Interviewer: The target is a diguanylate cyclase from Pseudoalteromonas espejiana: MECGDDLAIILIDIDHFKLFNDRYGHVEGDLCLYNVAQAIACTVSRTEDFVARYGGEEFVVLLPQTDKQGALFIAEHIQKAIEELQIPHADSFTGYLTLSMGINAINKDVECAQKDFIKAADSALYYSKRQGRNCLALS

The starting nanobody is: QVQLVESGGGLVQPGGSLRLSCAASRSLLDFFLMGWYRQAPGKERESVASHIGEDGTLYADSVKGRFTISRDNAKNTVYLQMNSLKPEDTAVYYCTTIDLRRLKLSWGQGTQVTVSS

A model of the two together, with the target as the first chain:
Amino acid sequence: MECGDDLAIILIDIDHFKLFNDRYGHVEGDLCLYNVAQAIACTVSRTEDFVARYGGEEFVVLLPQTDKQGALFIAEHIQKAIEELQIPHADSFTGYLTLSMGINAINKDVECAQKDFIKAADSALYYSKRQGRNCLALS
Amino acid sequence: QVQLVESGGGLVQPGGSLRLSCAASRSLLDFFLMGWYRQAPGKERESVASHIGEDGTLYADSVKGRFTISRDNAKNTVYLQMNSLKPEDTAVYYCTTIDLRRLKLSWGQGTQVTVSS
């Protein structure tokens, strides 16, 4: 089985994080960011995988040798890991911290400009937020 | 095939500075991601600082404000300026890249940074 010809990206945003900081303070917000980052890193454990904070409350995951279905599987596991943390968020619909995610993947047969690769994931992330947050979208 | 050659590591006292260099065998404009990982003995590797896409820059929280990634496209070289070094920064530092044609992570051989009195 060969999956070495694919690269996937997952963009992740913490839902309502400004409201979280407004309610709980920035010290608690920083701890939240740390716990979310650790949960993502534990879920995304292959040596070739890349995980980093992308902005204030955003994360980026790059998954070599991973197609869209593999990336969806990983994103679903990240969502589950965050649900299991049960971080309270009084201003969230669920009462807990949730994530929104956007996914894109390419293979060797697809010529793709760098701006388009990440932009597709960003557009999917925006769509997931428009759908009500606490979900993921494929581009 | 991409070749990455790191240099600039060494022994430094706490509070000191080092500048790491990574020379690539290809134009830096070809890479979607290019940056630095580190691995301390007995620990998992971690991302330190990276350029991503056209104008994104990523830093680990543990190094933000102390380390600066930069590049010189004319020399195909990426730099990591490391200031205010602490003993916990001791690790082998690896240059890494991903480009969108090969879709694979490439690593250099690493350069040792040791922060010790």

Designer: Every structure and binding effect here is computed, not measured.

Interviewer: Numbering each chain sequentially, take the nanobody edits leucine 29 to glutamine, isoleucine 52 to valine, isoleucine 98 to alanine and leucine 100 to aspartate. Does this mutant gain binding?

Designer: No, it is predicted to lose a great deal. Originally, Ile98 rests on target Leu62, and Leu100 on target Ile106, Gln114 and Phe117. Shrinking one and charging the other may undermine this oily interface, but no reliable pose emerges to show it.

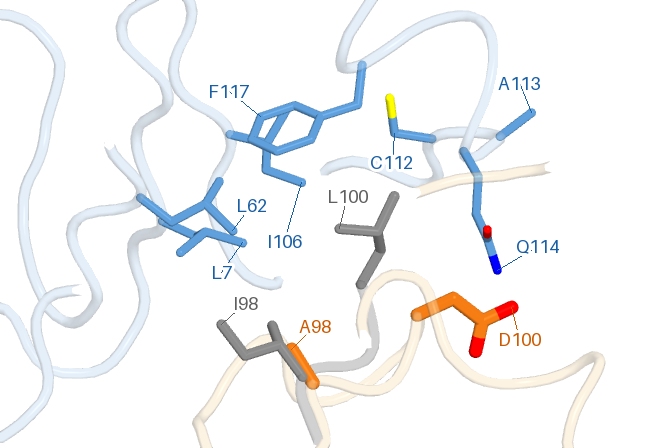
Leucine 100 to aspartate and isoleucine 98 to alanine are overlaid on the earlier pose, with old side chains gray, new ones orange, and target residues including Leu62, Ile106 and Phe117 blue. Throughout, dashed lines are the polar contacts of just the one model drawn; some don't hold up in repeat predictions, and the text doesn't count them.

Interviewer: Would dropping leucine 29 to glutamine with glycine 53 to threonine mean missing a better binder?

Designer: No, predicted binding declines steeply. Leu29 has a backbone hydrogen bond to target Gln114, which Gly53 only grazes. The mutant cannot be placed with confidence, so the cause is unclear.

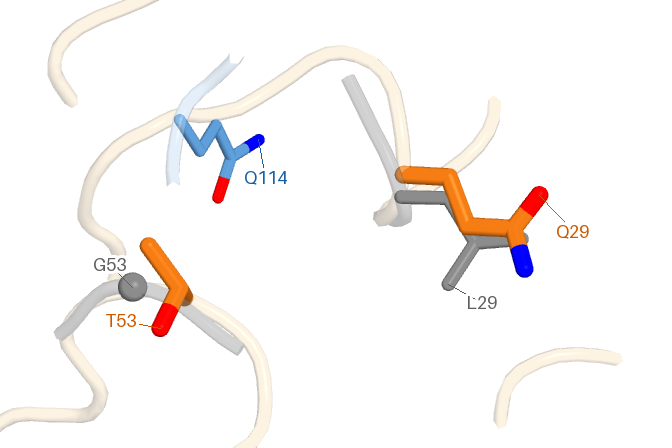
Glycine 53 to threonine and leucine 29 to glutamine are overlaid on the earlier pose beside target Gln114.

Interviewer: What is the predicted effect of leucine 100 to phenylalanine?

Designer: Negative. The ring keeps leucine's contacts with target Ile106, Gln114 and Phe117 and adds Ala113, so the contacts don't explain the decline.

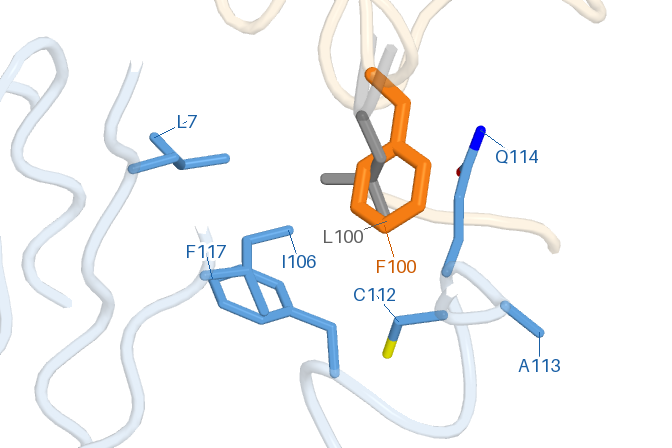
Leucine 100 to phenylalanine is shown with target Ile106, Ala113, Gln114 and Phe117.

Interviewer: Is the effect of phenylalanine 32 to isoleucine with lysine 104 to arginine positive, negative or null?

Designer: Positive for predicted affinity, making this the best design so far. Ile32 keeps target Gln114, Phe117 and Ile118 but gives up Leu62, while binder Ile98 gains target Leu7. Residue 104 stays peripheral, so I suspect the smaller hydrophobic residue at 32, though the edits come together.

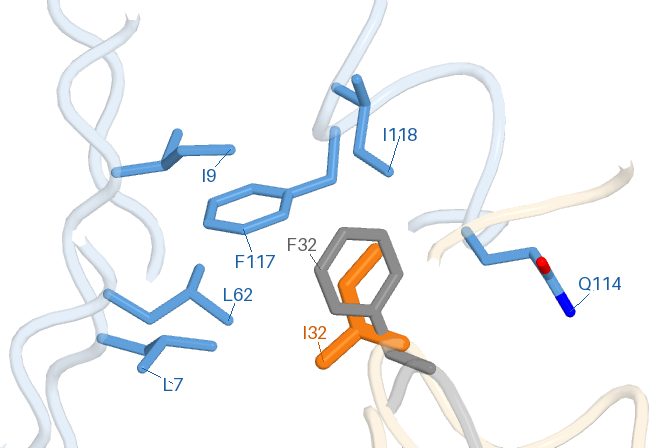
Phenylalanine 32 to isoleucine is shown with target Leu62, Gln114, Phe117 and Ile118.

Interviewer: On that background, do glycine 53 to leucine, leucine 100 to glycine, arginine 101 to isoleucine and leucine 103 to phenylalanine improve binding?

Designer: No, modelled binding falls sharply. The pose shifts, Leu53 reaches target Tyr54, Val60 and Ile118, and Phe103 reaches target Cys112 and Phe117. Gly100 trades side-chain packing for a backbone hydrogen bond with target Gln114. That lost packing may contribute.

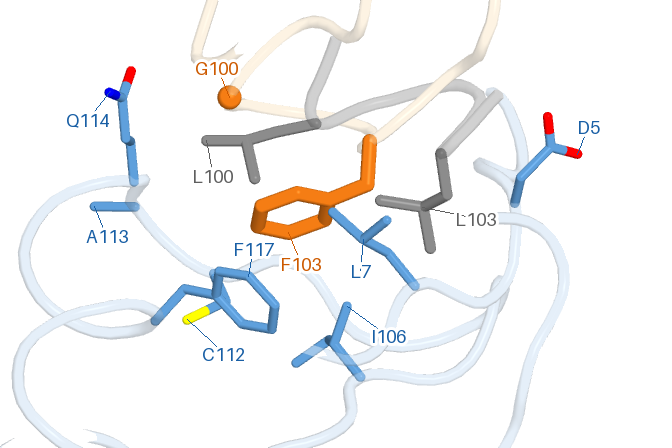
Leucine 103 to phenylalanine and leucine 100 to glycine are shown with target Cys112, Gln114 and Phe117.

Interviewer: If I drop leucine 28 to phenylalanine with leucine 33 to glycine, do I miss a better binder?

Designer: No, binding is expected to decline. Residue 28 skims target Gln114 either way. Leu33 lies against target Phe50 and Leu62, which glycine hardly reaches, and the pose moves. Losing that hydrophobic cover is the likelier cause.

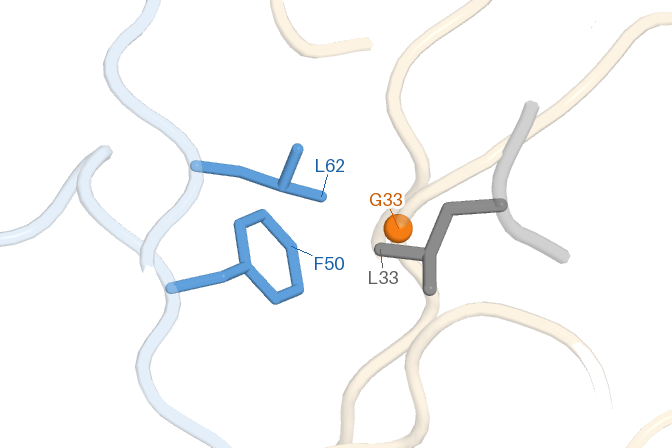
Leucine 33 to glycine is shown with target Phe50 and Leu62.

Interviewer: What is the computed effect of leucine 100 to asparagine?

Designer: Negative. Leucine sits against target Ala113 and Gln114, whereas asparagine merely brushes Cys112. The amide seems to surrender packing without finding a hydrogen-bond partner.

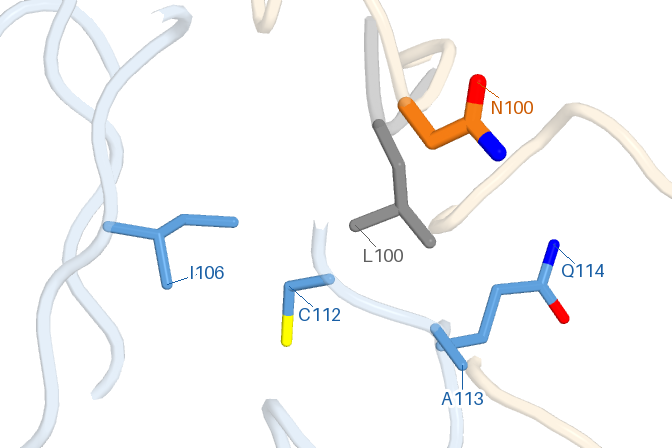
Leucine 100 to asparagine is shown with target Cys112, Ala113 and Gln114.

Interviewer: And leucine 100 to threonine: positive, negative or null?

Designer: Positive in the prediction, so it joins the best design so far. Thr100 exchanges target Ala113 and Gln114 for Ile106, Cys112 and Phe117, and hydrogen-bonds to the Cys112 backbone. Its methyl and hydroxyl plausibly suit an oily site edged by exposed backbone.

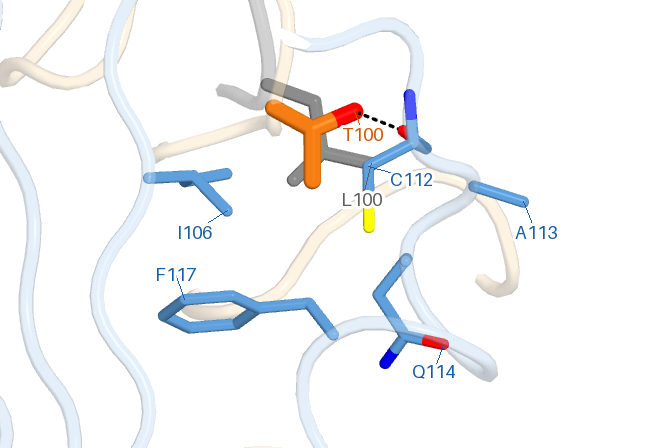
Leucine 100 to threonine is shown with target Ile106, Cys112 and Phe117.

Interviewer: Is there a gain from isoleucine 52 to valine, glycine 53 to asparagine, leucine 58 to lysine and arginine 104 to histidine?

Designer: No, a large loss is predicted. Ile52 contacts target Val60, and Leu58 target Phe50. Trimming one and charging the other could spoil that nonpolar packing, but without a trustworthy pose this is conjecture.

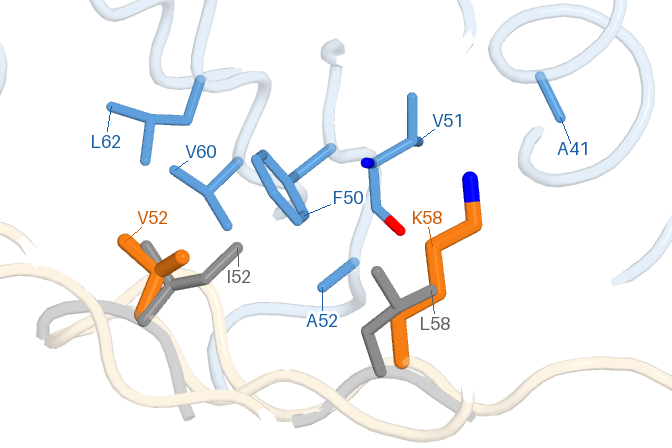
Isoleucine 52 to valine and leucine 58 to lysine are overlaid on the earlier pose near target Phe50 and Val60.

Interviewer: Would skipping aspartate 55 to threonine with leucine 58 to tryptophan cost me a better binder?

Designer: No, predicted binding is far weaker. Asp55 leans on target Tyr54 and shares a backbone hydrogen bond with target Gly55; threonine keeps only a faint touch on Tyr54. Trp58 retains target Phe50 and adds Ala52, but binder Tyr37 loses Phe50. Either edit could be responsible.

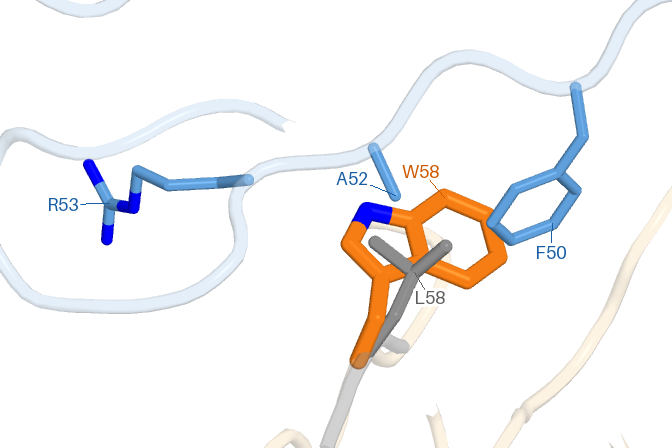
Leucine 58 to tryptophan is shown near target Phe50, Ala52 and Arg53, with the old binder overlaid on the new pose.

Interviewer: What is expected from isoleucine 32 to phenylalanine, leucine 33 to glutamine, aspartate 55 to leucine and arginine 101 to lysine?

Designer: Negative, strongly. In a shifted pose, Phe32 and Leu55 find new hydrophobic partners, but residue 33 and Tyr37 lose target Phe50, and Ile52 loses target Val60. The new packing apparently cannot replace the old.

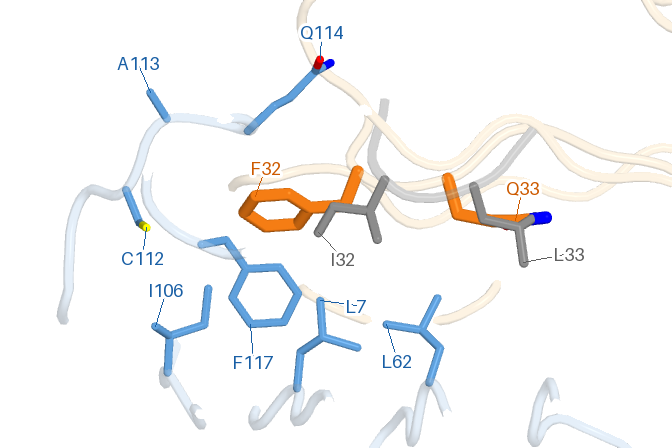
Isoleucine 32 to phenylalanine and leucine 33 to glutamine are shown with target Leu7, Leu62 and Phe117.

Interviewer: Positive, negative or null for leucine 29 to serine, threonine 100 to phenylalanine, leucine 103 to glycine and leucine 105 to arginine?

Designer: Positive for modelled affinity, and all four enter the best design so far. The pose shifts, and Ser29 gains a backbone hydrogen bond to target Gln114. Phe100 loses threonine's hydrogen bond but spans target Leu7, Ile106, Ala113, Gln114 and Phe117. Gly103 swaps leucine's packing for a backbone bond with target Gln65. Where Leu105 only grazed target Phe50, arginine bonds to the backbone of target Glu48 and Asp49.

No single edit earns the credit. Phe100 fares worse than leucine in the starting design, so its value may depend on its neighbours.

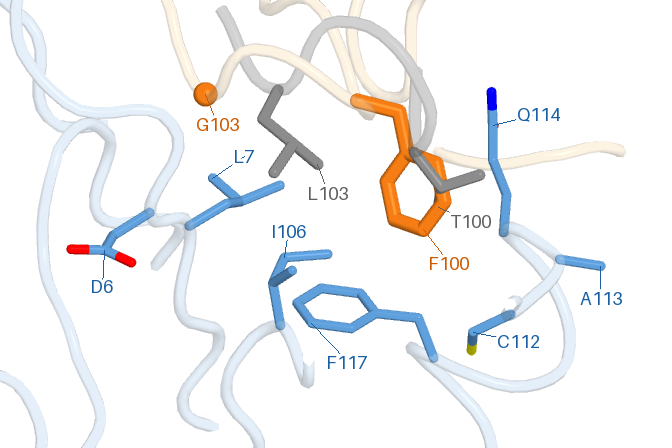
Threonine 100 to phenylalanine and leucine 103 to glycine are shown with target Leu7, Ile106 and Phe117.

Interviewer: Should isoleucine 52 to arginine count as a gain-of-binding mutant?

Designer: No, it loses heavily in the prediction. Isoleucine covers target Tyr54, Val60 and Leu62, while arginine keeps only Tyr54. A long, charged side chain probably suits this hydrophobic strand surface poorly.

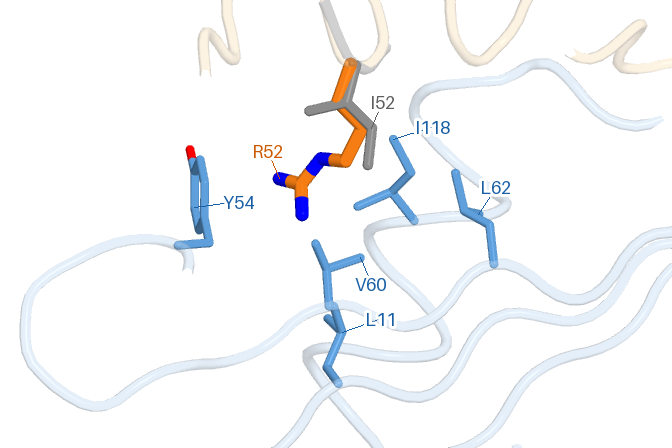
Isoleucine 52 to arginine is shown with target Tyr54, Val60 and Leu62.

Interviewer: Would I miss a better binder by leaving out leucine 33 to phenylalanine?

Designer: No, computed binding declines. Both residues meet target Phe50 and Leu62, but with the ring present, binder Ile32 loses Leu62 and binder Tyr37 loses Phe50. The extra bulk may displace them.

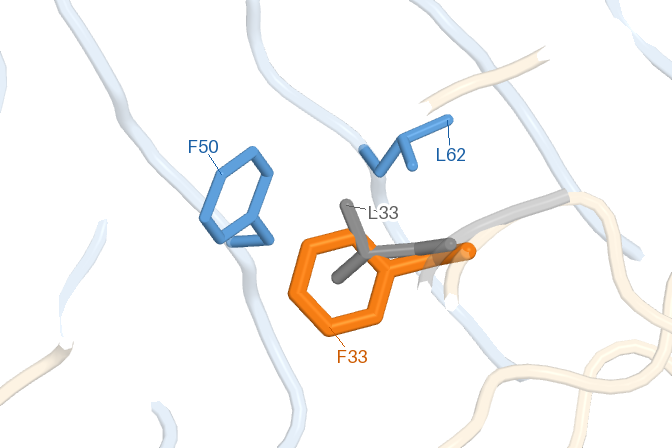
Leucine 33 to phenylalanine is shown with target Phe50 and Leu62.

Interviewer: What is the prediction for aspartate 30 to arginine, glycine 53 to arginine, arginine 102 to glutamate and arginine 104 to glutamate?

Designer: Negative, by a wide margin. Positions 30, 102 and 104 have little or no target contact before or after. Arg53 now presses on target Lys115 and Ile118, while binder Leu33 and Ile52 lose target Leu62. Crowding or charge repulsion might contribute.

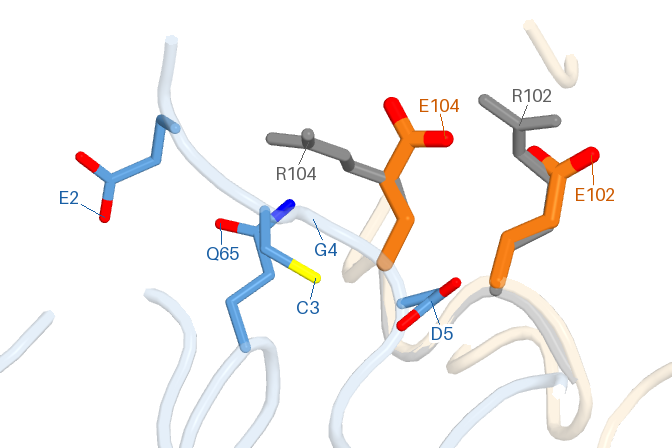
Arginine 102 to glutamate and arginine 104 to glutamate are shown with target Glu2, Gly4, Asp5 and Gln65.

Interviewer: Is isoleucine 32 to serine positive, negative or null?

Designer: Strongly negative for predicted affinity. Isoleucine nestles among target Leu7, Leu62, Phe117 and Ile118. Serine offers only a backbone hydrogen bond to target Gln114, presumably leaving that hydrophobic pocket underfilled.

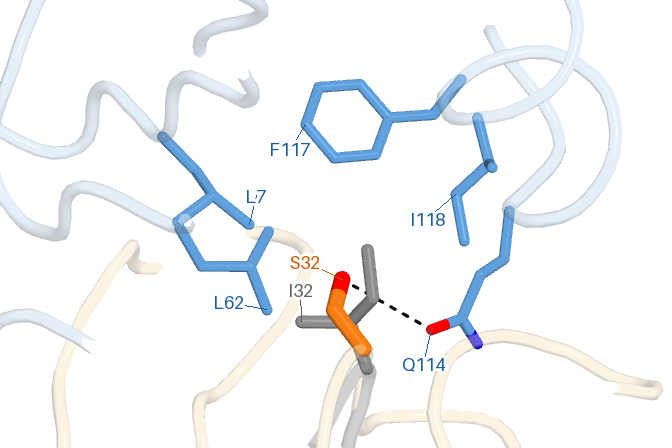
Isoleucine 32 to serine is shown with target Leu7, Leu62, Gln114, Phe117 and Ile118.

Interviewer: Does arginine 104 to lysine gain binding?

Designer: No, predicted binding is about the same, so arginine stays. Neither residue holds a lasting target contact and the charge is conserved, which fits, although some of binder Ile32's contacts change.

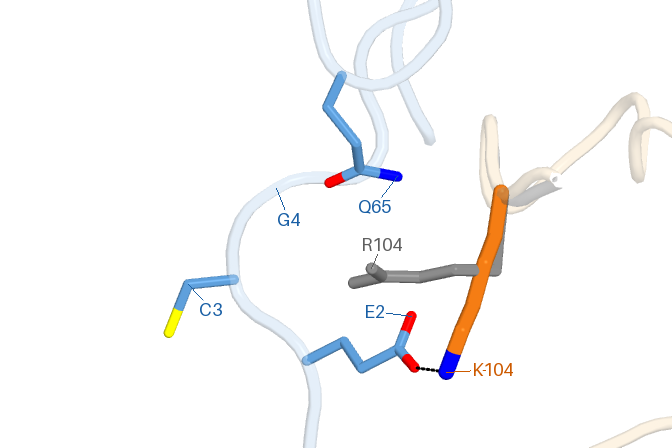
Arginine 104 to lysine is shown with target Glu2, Gly4 and Gln65.

Interviewer: Which design is best overall?

Designer: The one carrying Ser29, Ile32, Phe100, Gly103, Arg104 and Arg105. It is predicted to bind far better than the start, with a confidently modelled interface. Its sequence is: QVQLVESGGGLVQPGGSLRLSCAASRSLSDFILMGWYRQAPGKERESVASHIGEDGTLYADSVKGRFTISRDNAKNTVYLQMNSLKPEDTAVYYCTTIDFRRGRRSWGQGTQVTVSS

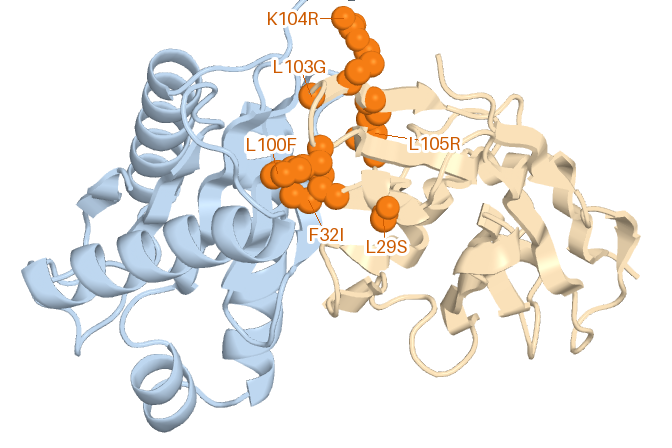
The final complex shows the target in pale blue and the binder in pale orange, with side chains that differ from the start as orange spheres.

Interviewer: What does this target want from a binder?

Designer: The predictions favor hydrophobic side chains of fitting size. Binder Ile32 fills the pocket formed by target Leu7, Leu62, Phe117 and Ile118. Binder Leu33, Tyr37, Ile52, Leu58 and Ile98 cover the surface around target Phe50, Tyr54, Val60 and Leu62. Binder position 100 needs to pack near target Ile106 and Phe117, as threonine or, with suitable accompanying edits, phenylalanine.

Around that core, the favored design has backbone hydrogen bonds from Ser29 and Phe31 to target Gln114 and from Gly103 to target Gln65. Its Arg105 bonds to the backbone of target Glu48 and Asp49, and its Asp61 forms a salt bridge with target Arg53.

In the binder, the predictions disfavor serine at 32, phenylalanine at 33, arginine at 52 and asparagine at 100. Glycine at 33 and every replacement of Gly53 or Leu58 also fare poorly, though only ever alongside other edits.